# Editing a nanobody against a Micrococcales transcriptional regulator

The target is a transcriptional regulator from Micrococcales, and the binder is a nanobody.

Target sequence: MAHPRHDLDPALMTPVRLSLLAALAEDQELDFATLRDLIEADDSVVSKGIAHLENLGYVKVTKGYAGARPRTWVTSTVKGRRALERHMNALRAIIGAVDTADYTHTHARRPD

Starting nanobody: EVQLVESGGGLVQAGGSLRLSCVASGIDVEDAPIAWYRQPPGNERDWVATIFAEYIRYADSVKGRFTVSRDNAKNTLYLQMNSLEPEDTATYYCWDEGRDIWGQGTLVTVSS

This is the structural model for those sequences.
């Protein structure tokens, strides 16, 4: 069995990209400014993060409107949601492997 | 104060070319989510093209004919428009979506 760190997604190891993908729940669509404000990042960082995630196919960017006003809309893809889930599972498994490792069990047990 | 100023519009024959400029002040074009939009006479503003970092996208109607570029030293975005068609007649705007700031626009008229 390979160590669970091998399932971590390098694209999601940055706080901004992880936060962006996490903010885009299934079927949720957010515009640029709403995403930026939600994750508390500046325009440059958010724009670069969205571009990177779109290039990987994790998000989809659509030019649309809110009423009569133009907006850039962002949503997660099936691929992106699966990548996030795999990444989160890998993080949980890394923590669980440490907690249940034979070393911890051996050193924590008192002699009878 | 943040300001965007478009220029380079004019009258051109079908099949011709024009290069539009969007000069920014108060922000760095390198760091801002700026895009080109156009408003045909009597119609709503339509997205044309976006350039930000490695993120470059075009509307289907202009793909292959229009090219965006950036000169960071001049703090300027360019829109190179080739193989112009009468349907490209519009007022062209640049827009900073993060700050919701539009330029005043530059008129392009393509005659047959």
């Amino acid at each position: 069995m390979a160590h669970p760190r091998h399932d971590l997604d390098p694209a999601l190891m940055t706080p901004v990209r992880l936060s962006l993908l996490a903010a885009l729940a299934e079927d949720q669509e957010l515009d640029f400014a709403t995403l930026r404000d939600l994750i508390e990042a500046d325009d440059s960082v958010v724009s670069k993060g969205i571009a990177h995630l779109e290039n990987l196919g994790y998000v989809k960017v659509t030019k649309g409107y809110a009423g009569a006003r133009p907006r850039t809309w962002v949503t997660s893809t099936v691929k992106g949601r699966r990548a996030l889930e795999r990444h989160m599972n890998a993080l949980r498994a890394i923590i669980g492997a440490v907690d249940t490792a034979d070393y911890t069990h051996t050193h924590a047990r008192r002699p009878d | 104060e943040v300001q965007l100023v478009e220029s380079g519009g004019g009258l051109v024959q079908a099949g011709g070319s024009l290069r539009l400029s969007c000069v920014a002040s108060g922000i760095d074009v390198e760091d801002a989510p700026i895009a080109w939009y156009r408003q045909p006479p009597g119609n709503e503003r339509d997205w044309v093209a976006t350039i930000f970092a490695e993120y470059i996208r075009y509307a289907d109607s202009v793909k292959g004919r229009f090219t965006v570029s950036r000169d960071n030293a001049k703090n300027t975005l360019y829109l190179q428009m080739n193989s112009l068609e009468p349907e490209d007649t519009a007022t062209y705007y640049c827009w900073d979506e993060g700050r919701d700031i539009w330029g005043q626009g530059t008129l392009v008229t393509v005659s047959s």

The structures and outcomes below are all computed by a structure prediction model, not measured, and may not reflect real binding. Residues are numbered sequentially along each chain, not by an antibody scheme.

## D96Y + G98V

The first design made two edits in CDR3, D96Y and G98V. Computed binding stayed about level, so the starting nanobody remained the baseline. The binder's D96 had sat close to the target's D43, two negative charges side by side; Y96 instead hydrogen-bonded to D43 and packed against it. G98 had offered only a backbone hydrogen bond to the target's R36, while V98 packed on F32, R36 and D43. Elsewhere, the binder's D31 gained a salt bridge with target K48 but lost its backbone pairing with S44, and binder R45 lost its hydrogen bond to Y65. The gains and losses may roughly cancel.

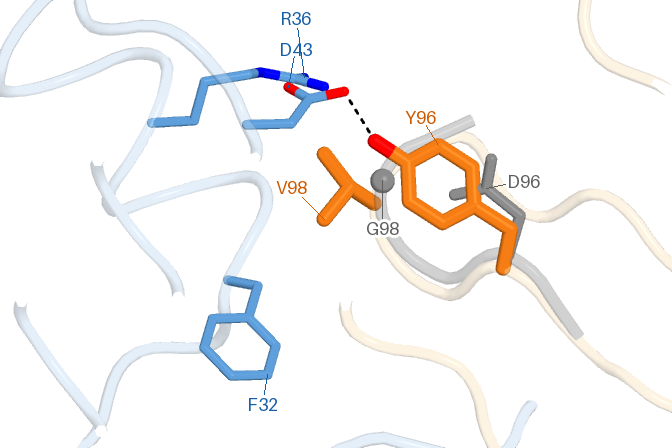
D96Y and G98V near target residues F32, R36 and D43, with the old side chains in gray, the new ones in orange and the target's residues in blue. Dashes in these pictures mark polar contacts in a single prediction; the discussion ignores those that don't recur across predictions.

## Y55H

This design changed one CDR2 residue, Y55H, and was far inferior to the baseline by the score. The baseline was kept. Y55 had packed on the target's A51, E54 and V61, a patch that is partly greasy and partly acidic. With histidine there, the model no longer settled on a placement it could trust. Histidine is smaller and more polar than tyrosine, but the contacts show only what was at stake, not why the loss was so large.

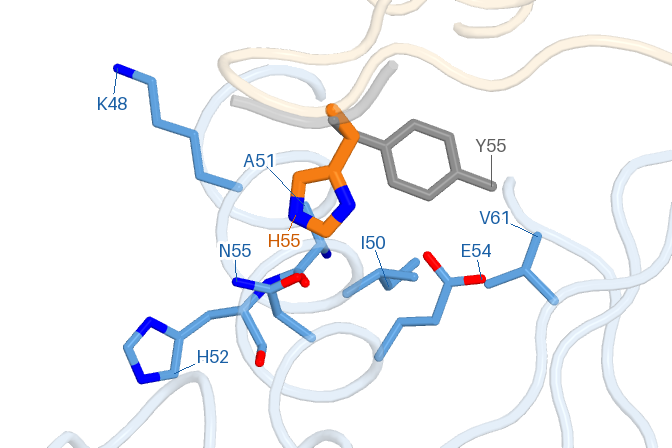
Y55H laid onto the earlier design's pose, near target residues A51, E54 and V61.

## P33V

Here the edit was P33V, in CDR1. It made little difference to computed binding, and the baseline did not change. P33 had packed on the target's F32 and D43; V33 kept only the D43 contact. Around it, binder D31 lost its contacts with target S44, and binder T50 lost a hydrogen bond to K63, while binder F52 gained packing on A51. Valine and proline are both compact and nonpolar, which may be why the swap was tolerated.

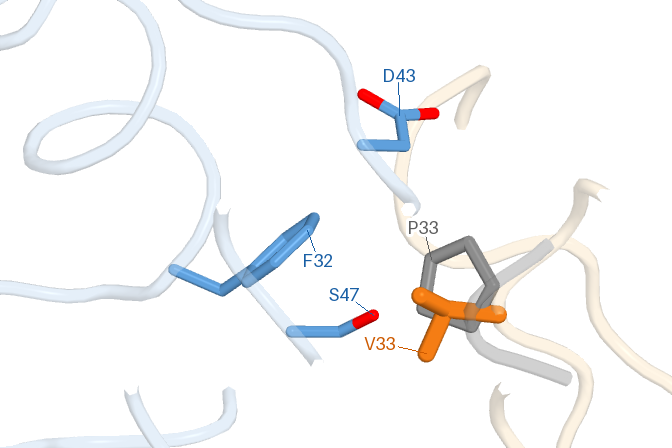
P33V near target residues F32, D43 and S47.

## D31I

The next design carried D31I, also in CDR1, and computed binding went down sharply. The baseline stayed in place. D31 had paired with the target's S44 backbone to backbone and packed against the same residue. No dependable pose came back for the isoleucine version. Isoleucine swaps a charged side chain for a purely greasy one, probably a poor match for a polar neighbor such as S44.

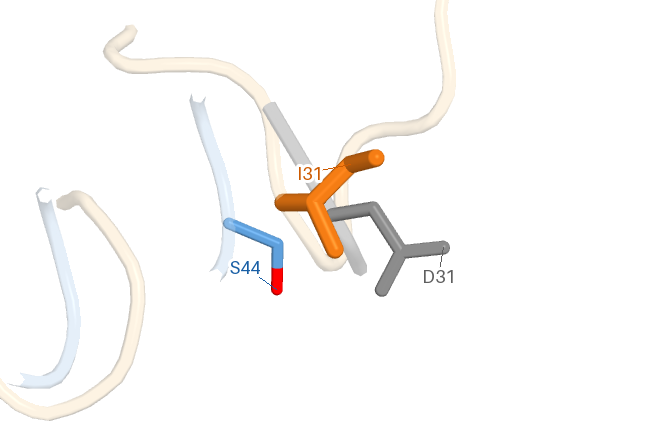
D31I near target residue S44.

## R57Y

R57Y, in CDR2, was computed to be strongly unfavorable, and the baseline was retained. R57 had formed a salt bridge with the target's E54. Tyrosine carries no positive charge to replace it, and the model gave no reliable placement for this design. Whether the missing charge pair accounts for so large a drop is left open by the contacts.

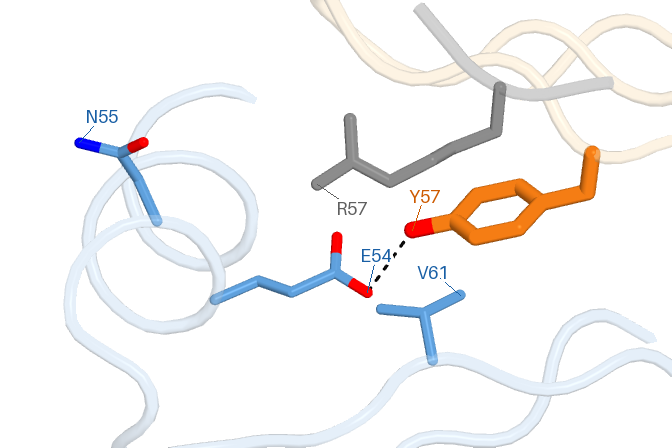
R57Y near target residues E54 and V61.

## R57W

This design put a different aromatic residue at the same position, R57W. Computed binding went up, and W57 joined the baseline. The salt bridge with target E54 was gone, but W57 packed on V61, T62 and K63. The whole pose shifted with it: binder W47 picked up packing on target P70 and binder F52 on V61, while binder D31 gave up its backbone pairing with S44. Tryptophan's large, mostly nonpolar surface probably suits this strand better than a single charge pair did. That does not explain why tyrosine, also aromatic, fared so badly.

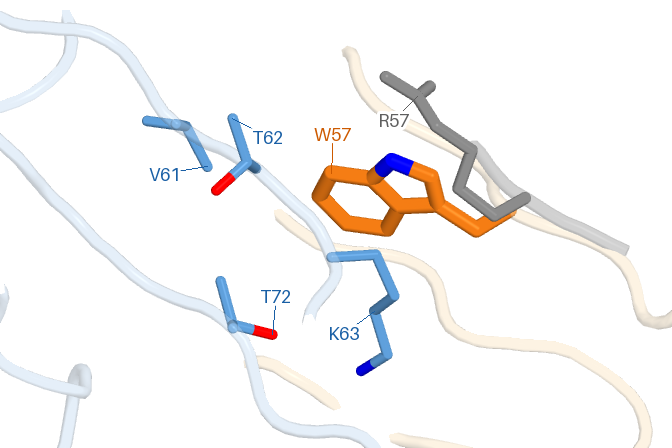
R57W near target residues V61, T62, K63 and T72, with the old binder laid onto the new pose.

## F52L + E97Q

Two edits came together here, F52L in CDR2 and E97Q in CDR3. The design was far inferior by the score, and the baseline kept both original residues. In it, F52 packed on the target's F32, S47, V61 and T72. E97 formed a salt bridge with K63, and its side chain hydrogen-bonded to T72. Leucine has no aromatic ring, and glutamine has no charge for a salt bridge, so either edit could have hurt. With the two combined and no trustworthy pose, the blame cannot be divided.

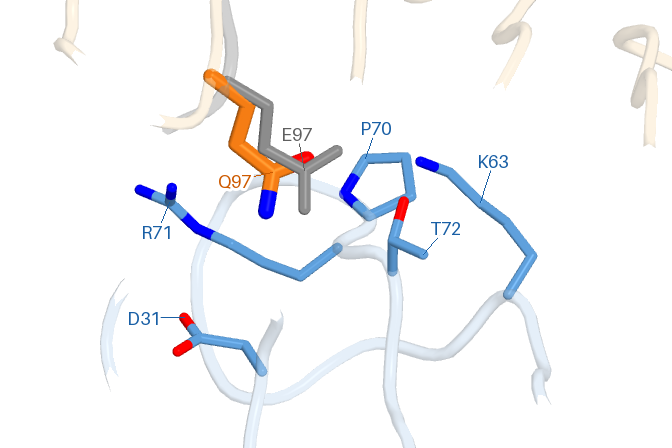
E97Q laid onto the earlier design's pose, near target residues K63, P70, R71 and T72.

## A32H + E97Y

This design paired A32H in CDR1 with E97Y in CDR3. Computed binding fell steeply, and neither edit was carried forward. A32 had made only marginal contact with the target's D43, so there was little there to lose. E97 was much more engaged, with its salt bridge to K63, its packing on R71 and T72 and its hydrogen bonds to T72. Tyrosine cannot supply the negative charge, a plausible reason for the drop, though the histidine may also have contributed. The model offered no firm pose to decide between them.

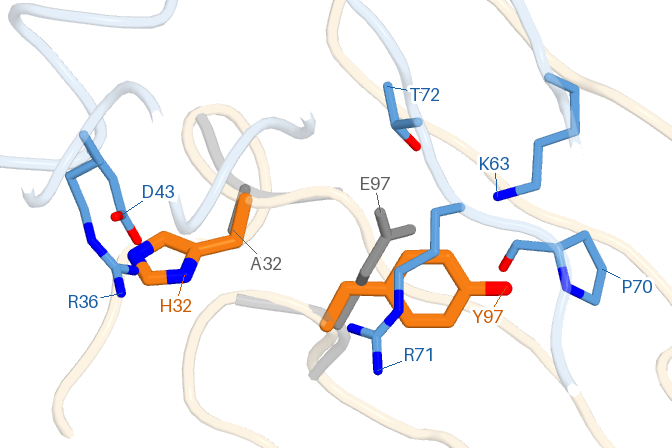
A32H and E97Y laid onto the earlier design's pose, near target residues D43, K63, R71 and T72.

## D31E + G98M

The edits were D31E in CDR1 and G98M in CDR3, and the result was close to a tie. The baseline was unchanged. D31 had packed on the target's D43 and S44; E31 instead packed on K48 and A51, with a backbone hydrogen bond to S47. M98 kept the backbone hydrogen bond to R36 and added packing on F32, R36, D43 and V46. Glutamate preserves the acidic character of aspartate, which may help explain why the change was tolerated. The extra contacts of methionine brought no computed gain for the pair.

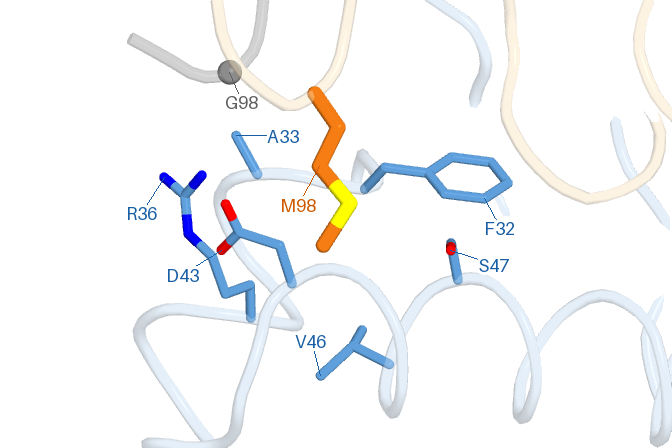
G98M near target residues F32, R36, D43 and V46.

## P33A

P33A, back in CDR1, proved far worse in the computation, so P33 stayed. P33 had packed on the target's F32, whereas A33 only grazed F32 and T72. The effect reached further: binder T50 lost its hydrogen bond and packing with target K63, and binder E97 lost its salt bridge with the same lysine. Alanine's small side chain probably covers too little of the greasy surface at F32.

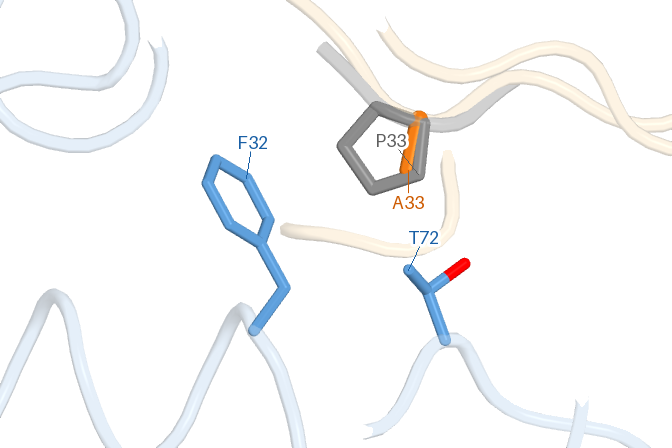
P33A near target residues F32 and T72.

## A32R + R99F

This design combined A32R in CDR1 with R99F in CDR3. It was computed to be highly unfavorable, and the baseline held. A32 again had only a slight contact with the target's D43. R99 formed a salt bridge with D43, despite lying close to the like-charged R36. Phenylalanine cannot make that salt bridge, a likely cost, but the new arginine at position 32 arrived at the same time. Without a confident placement, their effects cannot be separated.

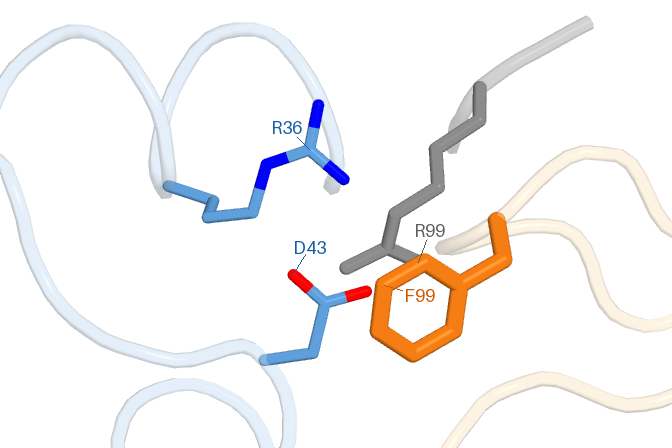
R99F near target residues R36 and D43.

## Y55H, with W57 in the baseline

Y55H was tried again, now in a binder that carried W57. This time computed binding went up, and H55 entered the baseline. Tyrosine and histidine made the same listed contacts here: a hydrogen bond to the target's E54 and packing on E54 and V61. The only recorded gain was elsewhere, where binder F52 added packing on I50. The contacts therefore explain little of the improvement. What the two attempts do show is that the value of this edit depends on its surroundings, and R57W is the one change between the two baselines.

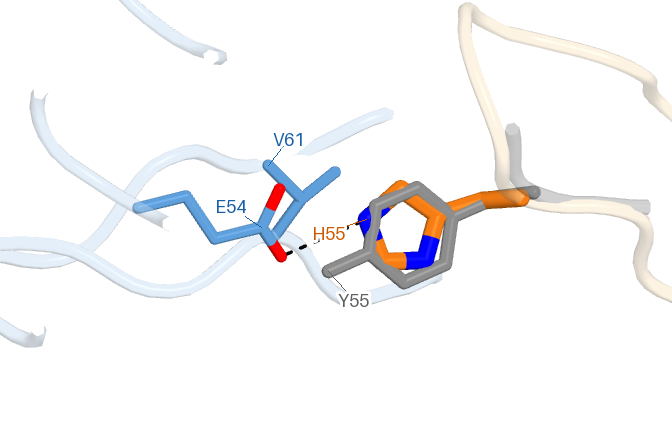
Y55H near target residues E54 and V61.

## E97K + G98A

Two neighboring CDR3 residues changed in this design, E97K and G98A. By the score it was greatly inferior, and the baseline was left alone. E97 had formed a salt bridge with the target's K63, packed on R71 and T72 and hydrogen-bonded to T72. Lysine reverses the charge, setting a positive side chain among positive target residues, so repulsion is a reasonable suspect. G98A was never tested apart from it, and the model found no convincing pose.

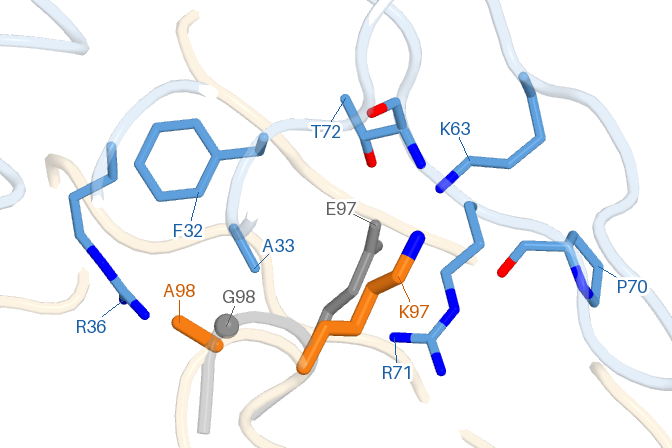
E97K and G98A laid onto the earlier design's pose, near target residues R36, K63, R71 and T72.

## P33D

P33D placed an acidic residue in CDR1, and computed binding went down, though less drastically than in the worst designs. P33 remained in the baseline. D33 still packed on the target's F32 and even gained a hydrogen bond to T72. Binder E97 acquired a salt bridge with target R71 but lost its packing on T72, and binder D96 came close to the like-charged D43. A charged group beside the greasy F32 may cost more than the new hydrogen bond returns.

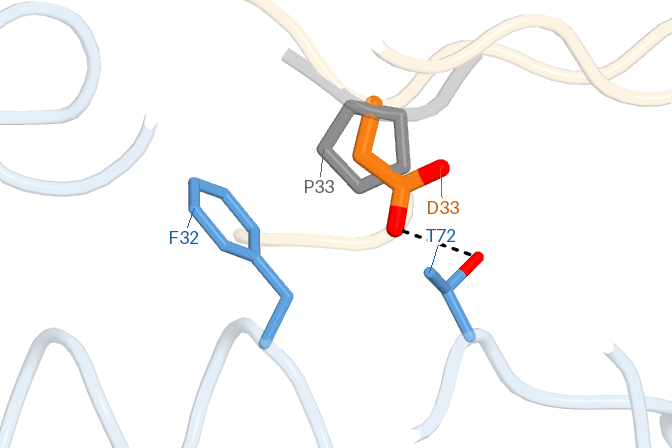
P33D near target residues F32 and T72.

## A53S

The edit here was A53S, in CDR2, and computed binding was essentially unchanged. The baseline kept A53. Alanine had made a faint contact with the target's S47; serine made an equally faint one with A51. Binder P33 gained packing on T72. Both side chains are small, which fits with neither engaging the target much.

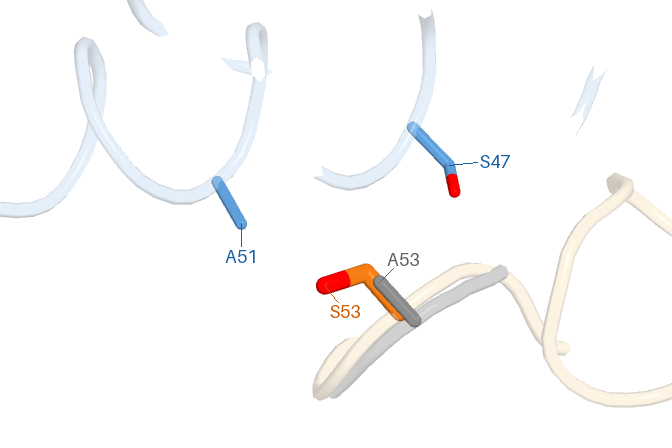
A53S near target residues S47 and A51.

## G98K

G98K, in CDR3, was far inferior by the score, and G98 was kept. The glycine's backbone had hydrogen-bonded to the target's R36. Lysine brings a positive charge close to that arginine, so repulsion probably contributed. The model did not arrive at a pose firm enough to show where the lysine would go.

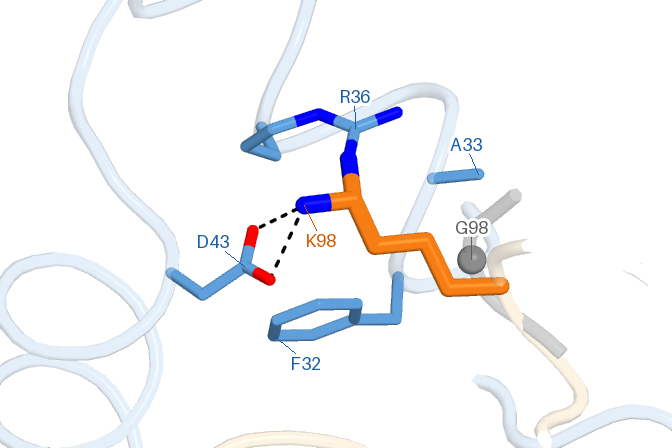
G98K near target residues F32, A33, R36 and D43.

## P33V + A53L

This design joined P33V in CDR1 to A53L in CDR2. It was superior by the score, and both edits were carried forward. P33 had packed on the target's F32; V33 packed on F32 and T72. A53 had hardly met the target, while L53 packed on I50 and A51. Binder D31 also formed a salt bridge with target K48, and binder W57 reached T72. More nonpolar surface against nonpolar neighbors is a likely reason for the gain. P33V had been neutral on the starting binder, but that was a different background, so the credit stays shared.

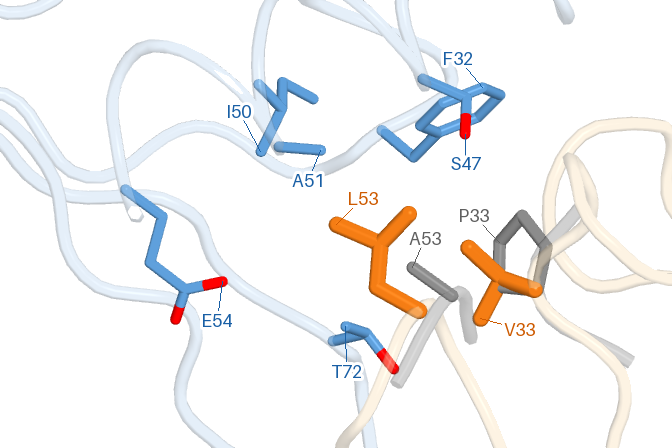
P33V and A53L near target residues F32, I50, A51 and T72.

## V33S + F52V

The edits were V33S in CDR1 and F52V in CDR2, and computed binding dropped heavily. The baseline kept V33 and F52. V33 had packed on the target's F32 and T72, and F52 on F32, I50, V61 and T72. Serine is more polar than valine, and valine is smaller than phenylalanine, so both edits cut back the nonpolar surface facing the same region. That may explain the fall, but with no dependable pose the two shares remain unknown.

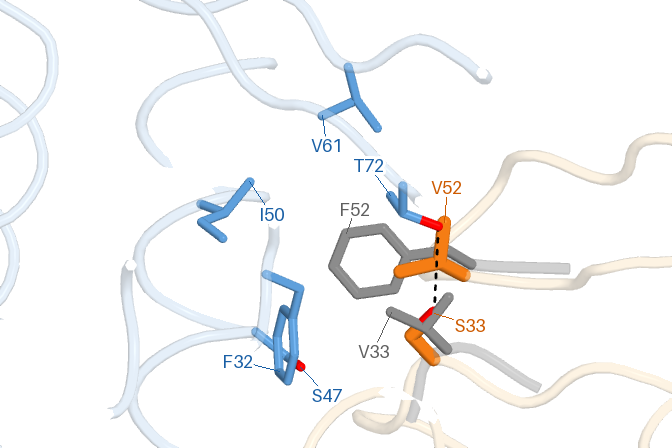
V33S and F52V near target residues F32, I50, V61 and T72.

## The best design

The best design carries P33V, A53L, Y55H and R57W, and its computed binding is far superior to that of the starting nanobody.

Final nanobody: EVQLVESGGGLVQAGGSLRLSCVASGIDVEDAVIAWYRQPPGNERDWVATIFLEHIWYADSVKGRFTVSRDNAKNTLYLQMNSLEPEDTATYYCWDEGRDIWGQGTLVTVSS

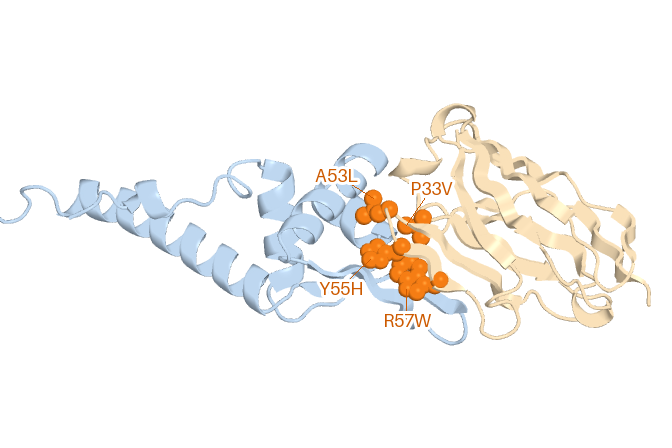
The whole final complex, with the target in pale blue, the binder in pale orange and the side chains that differ from the start as orange spheres.

## What this target wants from a binder

The predictions favor a nonpolar center with charged residues placed around it. At the center, the binder's F52 packs on the target's F32, I50, V61 and T72. Both designs that replaced it, with leucine or valine, did badly, but each carried a second edit, so keeping the aromatic ring is prudent rather than proven. Position 33 favors a compact nonpolar residue: proline and valine served, alanine and aspartate did not, and serine failed in a pair. Leucine at 53 reaches I50 and A51, though its gain came jointly with P33V.

At position 57, tryptophan over V61, T62 and K63 is favored over arginine, but tyrosine failed in the starting binder, so "any aromatic" is not a safe rule. Histidine at 55, next to E54, is favored only with W57 present.

Charge matters around the rim. An acidic residue suits position 31, near S44 and K48, where isoleucine failed. E97 faces the basic K63 and R71 and hydrogen-bonds to T72; glutamine, tyrosine and lysine there all coincided with large losses, always alongside another edit. R99 pairs with D43, and the one design that removed it also did poorly. Position 98 accepted valine and methionine in pairs that broke even, but lysine, near R36, is best avoided.